# Mutating a nanobody against a bacterial endonuclease

The target is a bacterial endonuclease, or possibly one domain of it: MWWVYIIEAADGSLYTGITNHLLRRWLAHCQGKGAKYLRSRPPKCLVYVELQPDRSMASKREAAIKRLTRQQKLALIQSDLTR

The starting nanobody, numbered sequentially rather than by an antibody scheme, is: QVQLVESGGGLVQAGGSLRLSCAASGRIFSIKETGWYRQAPGKQRELVAAISNADSTEYGDFVKGRFTISRGNAKNTVYLQMNSLSVEDTAVYYCAALVRELDPDTYELYPFPLYWGQGTQVTVSS

Modelled complex:
């Protein structure tokens, strides 16, 4: 199983990623050992998580989310309250 | 508020077994993932095991099949069965959970809080 996730950075920007180790990856981002993007924009919180059956499906979903506008991403994040 | 309460730690002889429990309580809408981390003196906190709300499991490389994470019958309870313990397993073991909180008045879109327990000591003697 692979996770698709969205992190809100301290500057309010939304970072989308995938991982097969969600809590390990989140800790890495918080310790400055994660994505280079988040080193200059420290992570504030995880705002969205979603499971996918494999890496290929997670990558496709990641790409789809990255194409969304900010408003569409916020709507996606809000919809997670039902899952 | 959400609280995580660990139990089951203690002193055990090498080769022995322990079962750790983590019970989550409070205003919980859903738990997306629960995990066990450990920290030995002078070392960084490292993943031991995690279980998702879809029962997908993950283990740290050092586990090598000796530990099993499972969901309990009790609501919001997760166990870590630790077998074939060695002195290198001596550490404080922490429960962590990625929780969506229930707030009926304000549906805060952010954050998706990560909660930690206070930790339980596991000591393996030779």

Every structure here, and every gain or loss in binding, is computed rather than measured.

## The CDR3 loop

The first candidate makes two mutations in the binder's CDR3 loop, Y to G at position 107 and F to L at position 112. Applied to the starting sequence, our initial working design, they are predicted to disfavor binding. Both remove an aromatic ring, and glycine also loosens the backbone. Neither design can be placed reliably on the target, however, so contacts cannot explain the result.

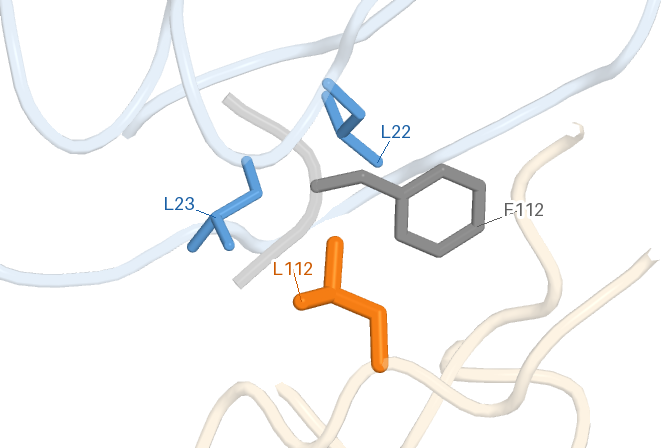
F to L at position 112 near target L22 and L23, with the old binder laid onto the new pose, the old side chain gray, the new one orange and target residues blue. Here and below, any dashes link polar atoms that lie close in one sampled model; the discussion ignores those that don't recur across predictions.

Carrying R to L at position 100, the binder is predicted to bind less well than the working design. A long, positively charged CDR3 side chain becomes a shorter hydrophobic one, and the binding geometry stays uncertain.

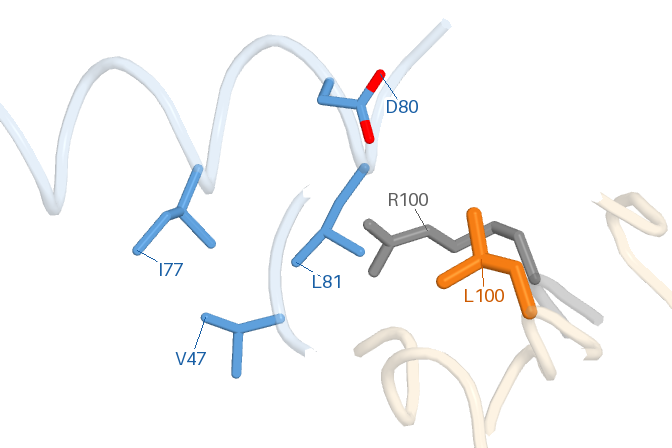
R to L at position 100, with target V47, I77, D80 and L81.

Per the model, R to Y at position 100 probably impairs recognition of the target. Tyrosine can donate a hydrogen bond but, like leucine, lacks a charge. The two results suggest that the charge is useful, though no dependable structure yet shows why.

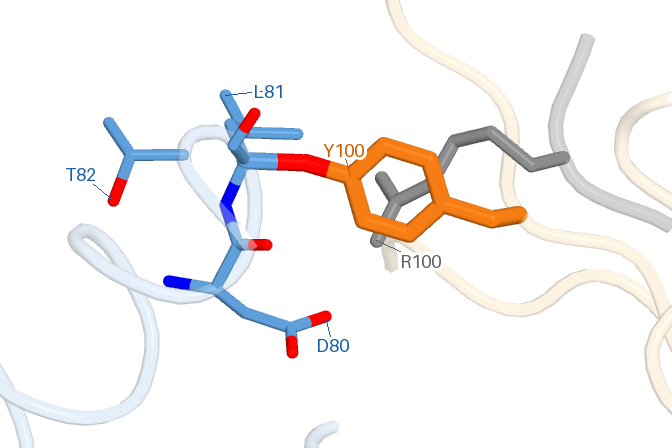
R to Y at position 100 near target D80, L81 and T82, with the old binder laid onto the new pose.

## Across the three binding loops

With E to W at position 33, in CDR1, predicted binding is impaired. Tryptophan offers a broad surface for packing, but adding it does not settle the binder into a clear position.

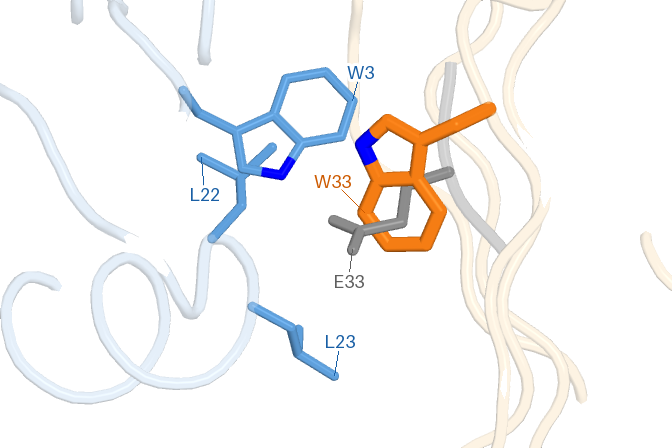
E to W at position 33, with target W3, L22 and L23.

Back in CDR3, F to V at position 112 is predicted to disfavor binding. Valine is smaller than phenylalanine and branches close to the backbone. The complex is too uncertain to show whether either property matters.

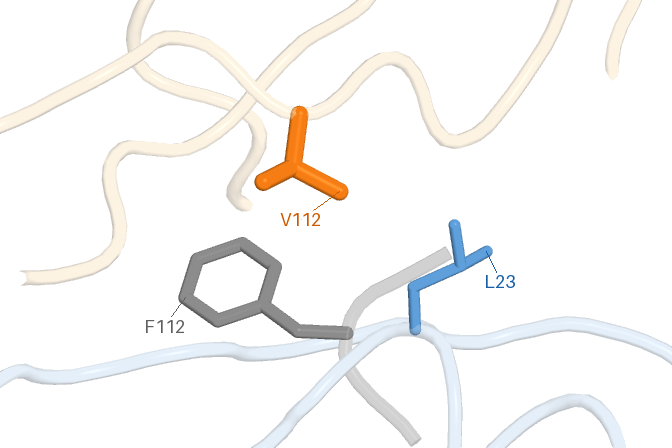
F to V at position 112 near target L23, with the old binder laid onto the new pose.

Carrying E to D at position 33, the binder is expected to bind more weakly than the working design. The charge is kept and the side chain shortens by one carbon, with no trustworthy contacts to interpret.

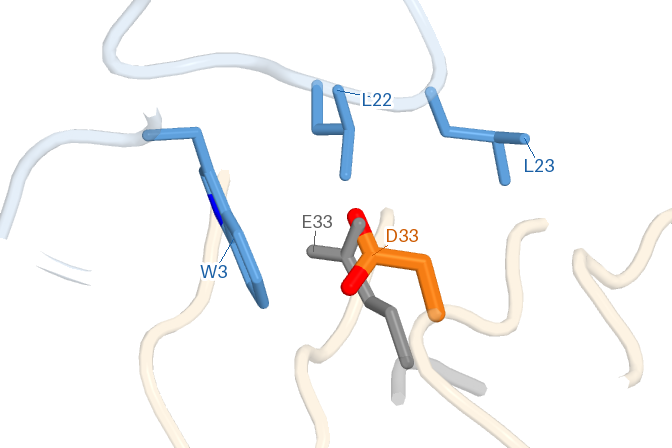
E to D at position 33, with target W3, L22 and L23.

The next candidate pairs T to M at position 34 in CDR1 with E to L at position 58 in CDR2. Per the model, it probably impairs recognition. Both mutations replace polar groups with hydrophobic ones, but their effects cannot be separated, and the docking remains unresolved.

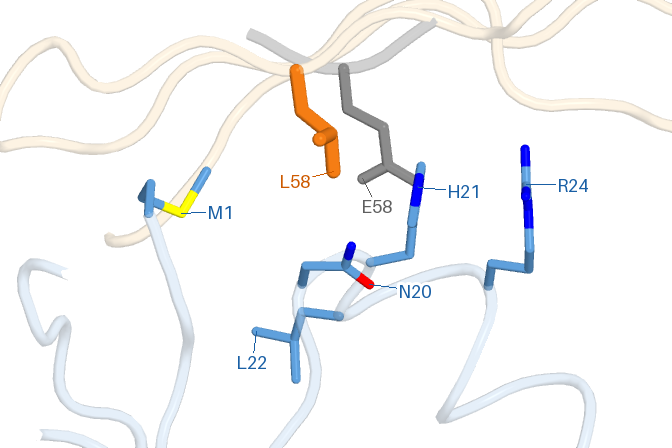
E to L at position 58, with target M1, N20, H21, L22 and R24.

Under K to R at position 32, in CDR1, computed binding is impaired. Arginine spreads the same positive charge over a larger, flat group. No reliable structure explains the loss, and the starting sequence is still the working design.

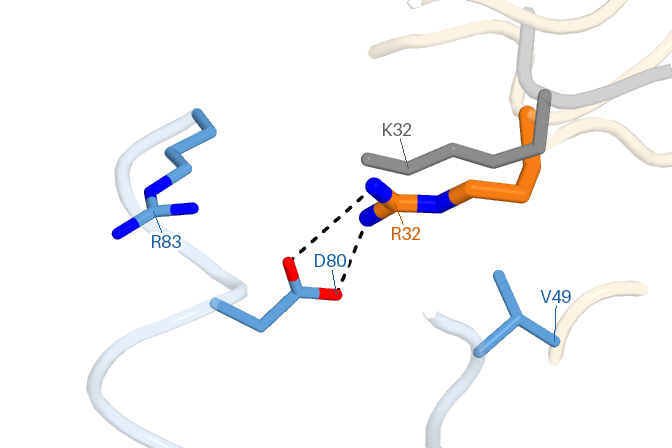
K to R at position 32, with target V49, D80 and R83.

## The later part of CDR3

Applied to the working design, L to Y at position 114 is predicted to favor binding, and it is carried forward. The binder now takes a well-defined position. Its Y114 lies against target L23 and W26, both helical, and L46 on a strand, while hydrogen bonding to the backbone of L23. Tyrosine plausibly suits this spot because its ring covers hydrophobic surface and its hydroxyl supplies a polar anchor that leucine lacks.

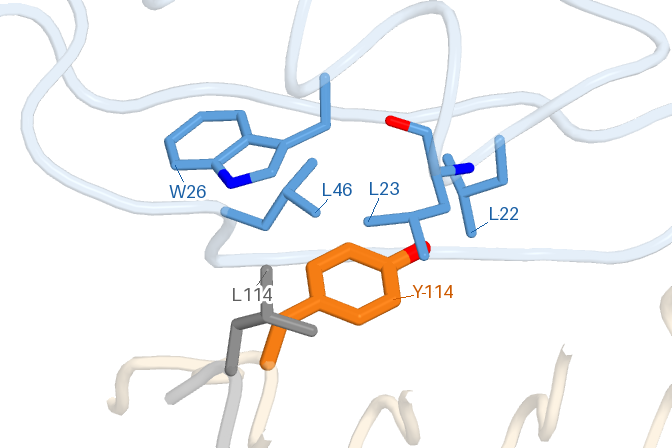
L to Y at position 114, with target L22, L23, W26 and L46.

Carrying Y to G at position 107 and Y to D at position 114, the binder has poorer predicted binding than the new working design. Binder Y107 only grazes target K44, and glycine makes no lasting contact. D114 touches and hydrogen bonds to target W26 but gives up L23 and L46.

Elsewhere, binder E33 gains a hydrogen bond to the target's L23 backbone, and binder L98 trades target V49 for L22 and L23. Binder K32 loses its salt bridge to target D80, and binder L109 leaves target E8. Putting a charge on a hydrophobic patch is a likely cost, though this pair does not isolate it.

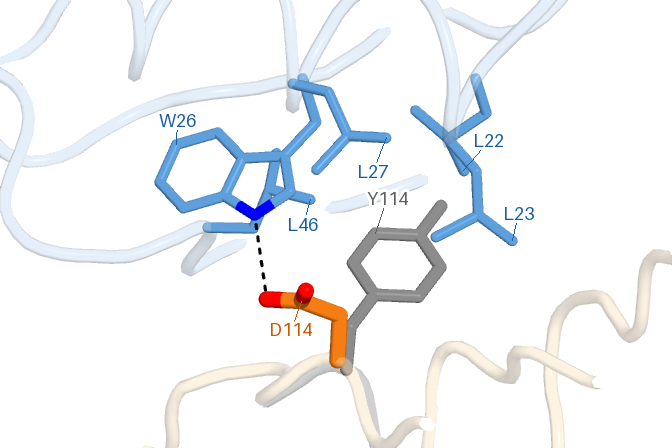
Y to D at position 114, with target L22, L23, W26, L27 and L46.

## Around target W3

Per the model, E to D at position 33, now tried with Y114 present, probably impairs recognition severely. Binder E33 rests against target W3, whereas the aspartate candidate has no dependable placement. Since the charge is unchanged, glutamate's extra reach seems to be what matters.

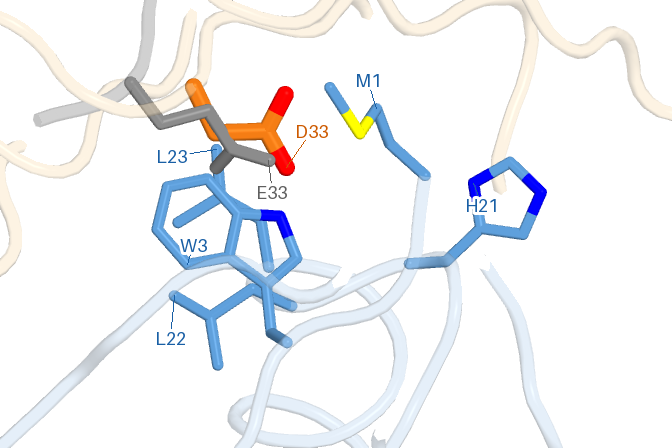
E to D at position 33, with target M1, W3, H21, L22 and L23.

With S to F at position 52, in CDR2, predicted binding is greatly impaired. The small serine fits against target W3 and L51, and with phenylalanine the defined binding arrangement disappears. Hydrophobic neighbors might seem to invite a ring, but there is probably no room for one.

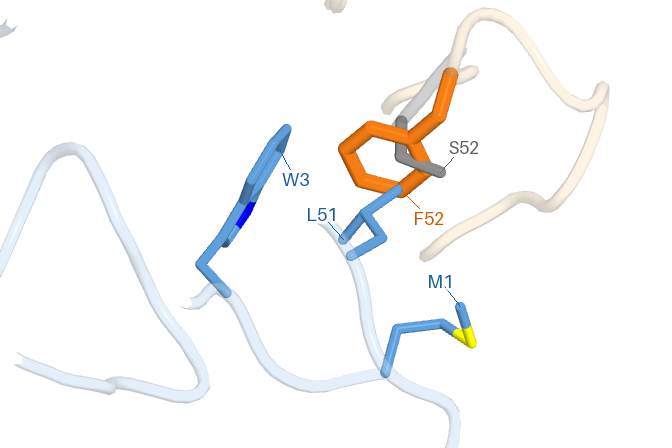
S to F at position 52, with target M1, W3 and L51.

## The target's L46 to V49 strand and nearby helices

Applied to the working design, F to L at position 112 is predicted to favor binding strongly, and it is kept. Both residues form a backbone-to-backbone hydrogen bond with target L46 and contact L46 and V49. Leucine also reaches target V47 and Y48, suggesting that its branched shape follows the strand better than a flat ring. The gain comes even though binder L47 loses target H21 and binder P111 loses target C45.

Notice that this mutation is also part of the unsuccessful first candidate, which has G107 and lacks Y114. A mutation that fails in one combination can help in another.

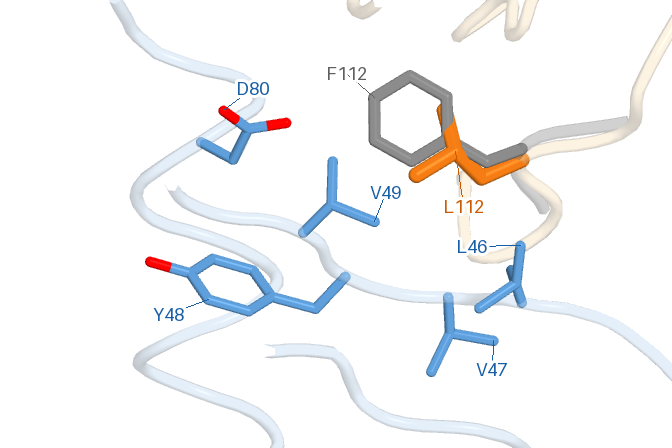
F to L at position 112, with target L46, V47, Y48, V49 and D80.

Carrying K to M at position 32, the binder is expected to bind less well than the working design, which now holds L112 and Y114. Methionine preserves the packing against target V49 but cannot form lysine's salt bridge with target D80. Binder R100 also loses its hydrogen bond to the target's V47 backbone. Packing alone appears insufficient here, and arginine's earlier result, in an uncertain complex, hints that shape counts alongside charge.

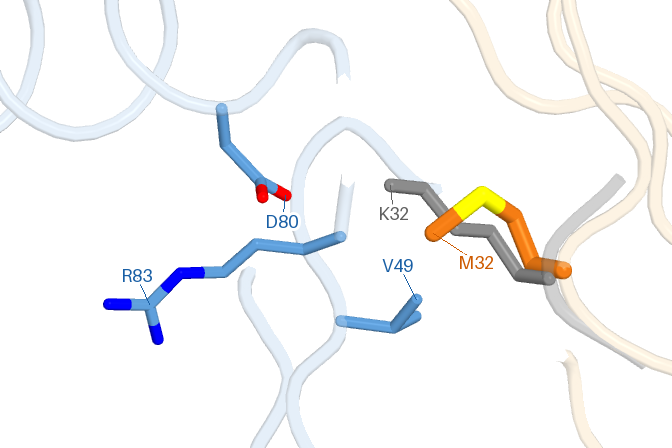
K to M at position 32, with target V49, D80 and R83.

Per the model, Y to D at position 114, this time alone, probably causes a large loss of recognition. Tyrosine's hydrogen bond and its packing against target L23, W26 and L46 are removed, and the binder no longer docks convincingly. This supports reading Y114 as an anchor that a short, charged side chain cannot replace.

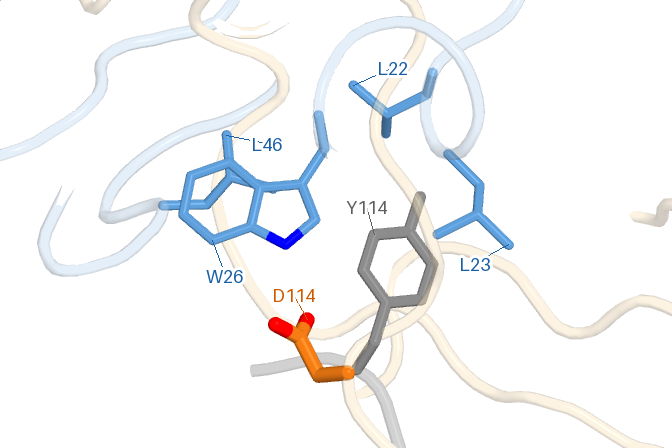
Y to D at position 114 near target L22, L23, W26 and L46, with the candidate laid onto the earlier design's pose.

Under L to W at position 112, computed binding is sharply impaired. Tryptophan keeps the backbone hydrogen bond to target L46 and adds a hydrogen bond to target D80, but loses V47. Binder P111 regains target C45. Meanwhile, binder K32 loses its salt bridge to target D80, binder E58 its hydrogen bond to target H21, and binder L98 its contact with target L46. The bulky ring seems to gain a local bond by disturbing the wider interface.

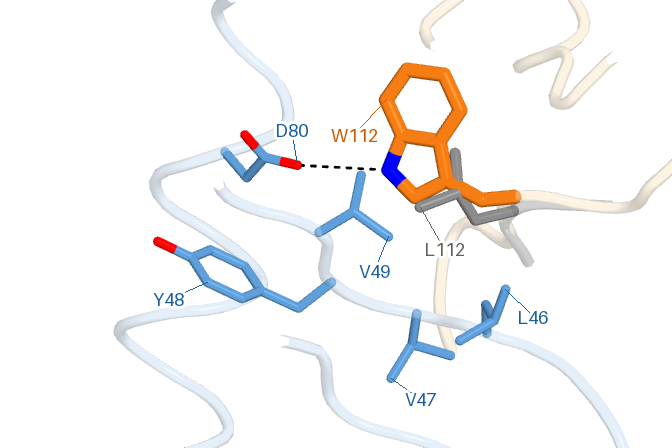
L to W at position 112, with target L46, V47, Y48, V49 and D80.

Applied to the working design, Y to F at position 114 is predicted to disfavor binding. Only the hydroxyl is removed, and the hydrogen bond to the target's L23 backbone goes with it. The ring still meets target L23 and W26 but exchanges L46 for L22, while binder P111 picks up target C45. The loss is milder than with aspartate alone, suggesting that ring and hydroxyl both contribute.

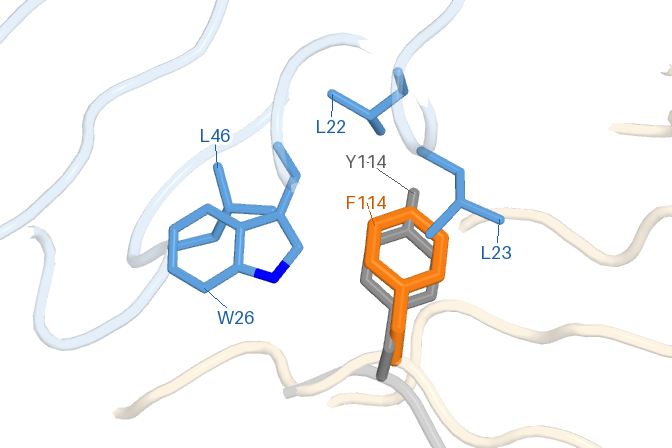
Y to F at position 114, with target L22, L23, W26 and L46.

Carrying L to I at position 98, in CDR3, the binder is predicted to bind far more weakly than the working design. Leucine spans target L46 and V49, whereas isoleucine touches target L22 instead, and binder E58 stops packing against target H21. Leucine and isoleucine are isomers, so the likely cause is shape: branching nearer the backbone appears to spoil the fit to the strand.

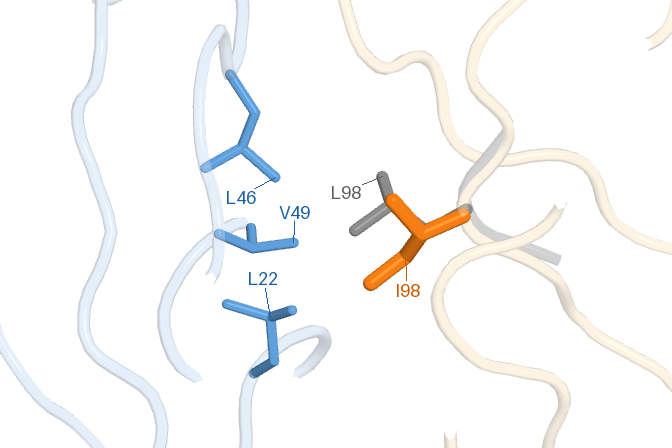
L to I at position 98, with target L22, L46 and V49.

## Around target H21 and L81

Another candidate combines E to D at position 58 with Y to F at position 110. Per the model, it probably enhances recognition, and both mutations are kept. Binder E58 touches and hydrogen bonds to target H21, while the shorter aspartate only brushes target M1, N20 and H21. In CDR3, the ring at position 110 moves from target V47 and I77 to the helical Q78 and L81. Binder S52 gains contact with target L51, and binder P111 with target C45. Better packing may outweigh the lost hydrogen bond, but neither mutation can be credited separately.

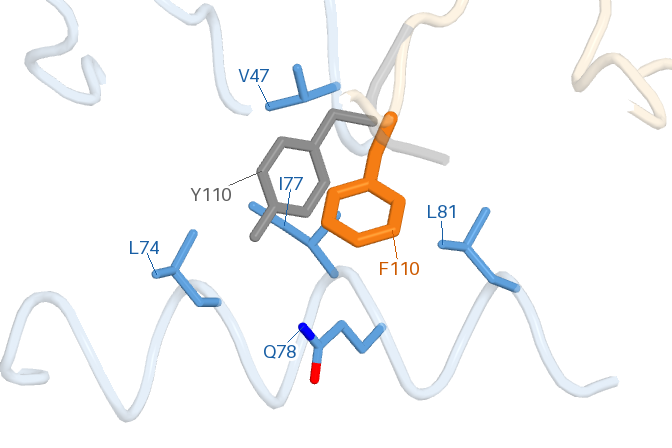
Y to F at position 110, with target V47, L74, I77, Q78 and L81.

## The whole interface

The best design carries D58, F110, L112 and Y114, and its predicted binding is far better than at the start, with a confidently modelled interface. Its sequence is: QVQLVESGGGLVQAGGSLRLSCAASGRIFSIKETGWYRQAPGKQRELVAAISNADSTDYGDFVKGRFTISRGNAKNTVYLQMNSLSVEDTAVYYCAALVRELDPDTYELFPLPYYWGQGTQVTVSS

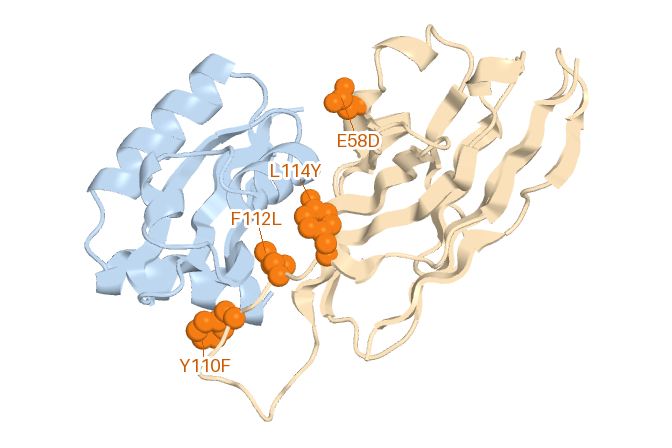
The final complex, with the target pale blue, the binder pale orange and side chains that differ from the start as orange spheres.

The predictions favor a binder whose CDR3 follows the target strand from C45 to V49. Leucine suits binder position 98 and, with Y114 present, position 112, where the backbone also bonds to target L46. Position 114 favors tyrosine, which both covers the target's L23, W26 and L46 patch and bonds to the L23 backbone. Binder framework residues Y37 and W116 add packing around target L23.

Near target D80, the predictions favor positive side chains, with binder K32 and R100 both forming salt bridges, while binder F29 and F110 cover target L81. Beside target W3, they favor glutamate's length at binder position 33 and a small residue at 52.

They disfavor bulky rings at binder positions 52 and 112, early branching at 98, a shorter acid at 33, loss of charge at 32 or 100, and loss of the ring or hydroxyl at 114. Much of this site is hydrophobic, but its predicted preference is for closely matched shapes supported by well-placed polar bonds.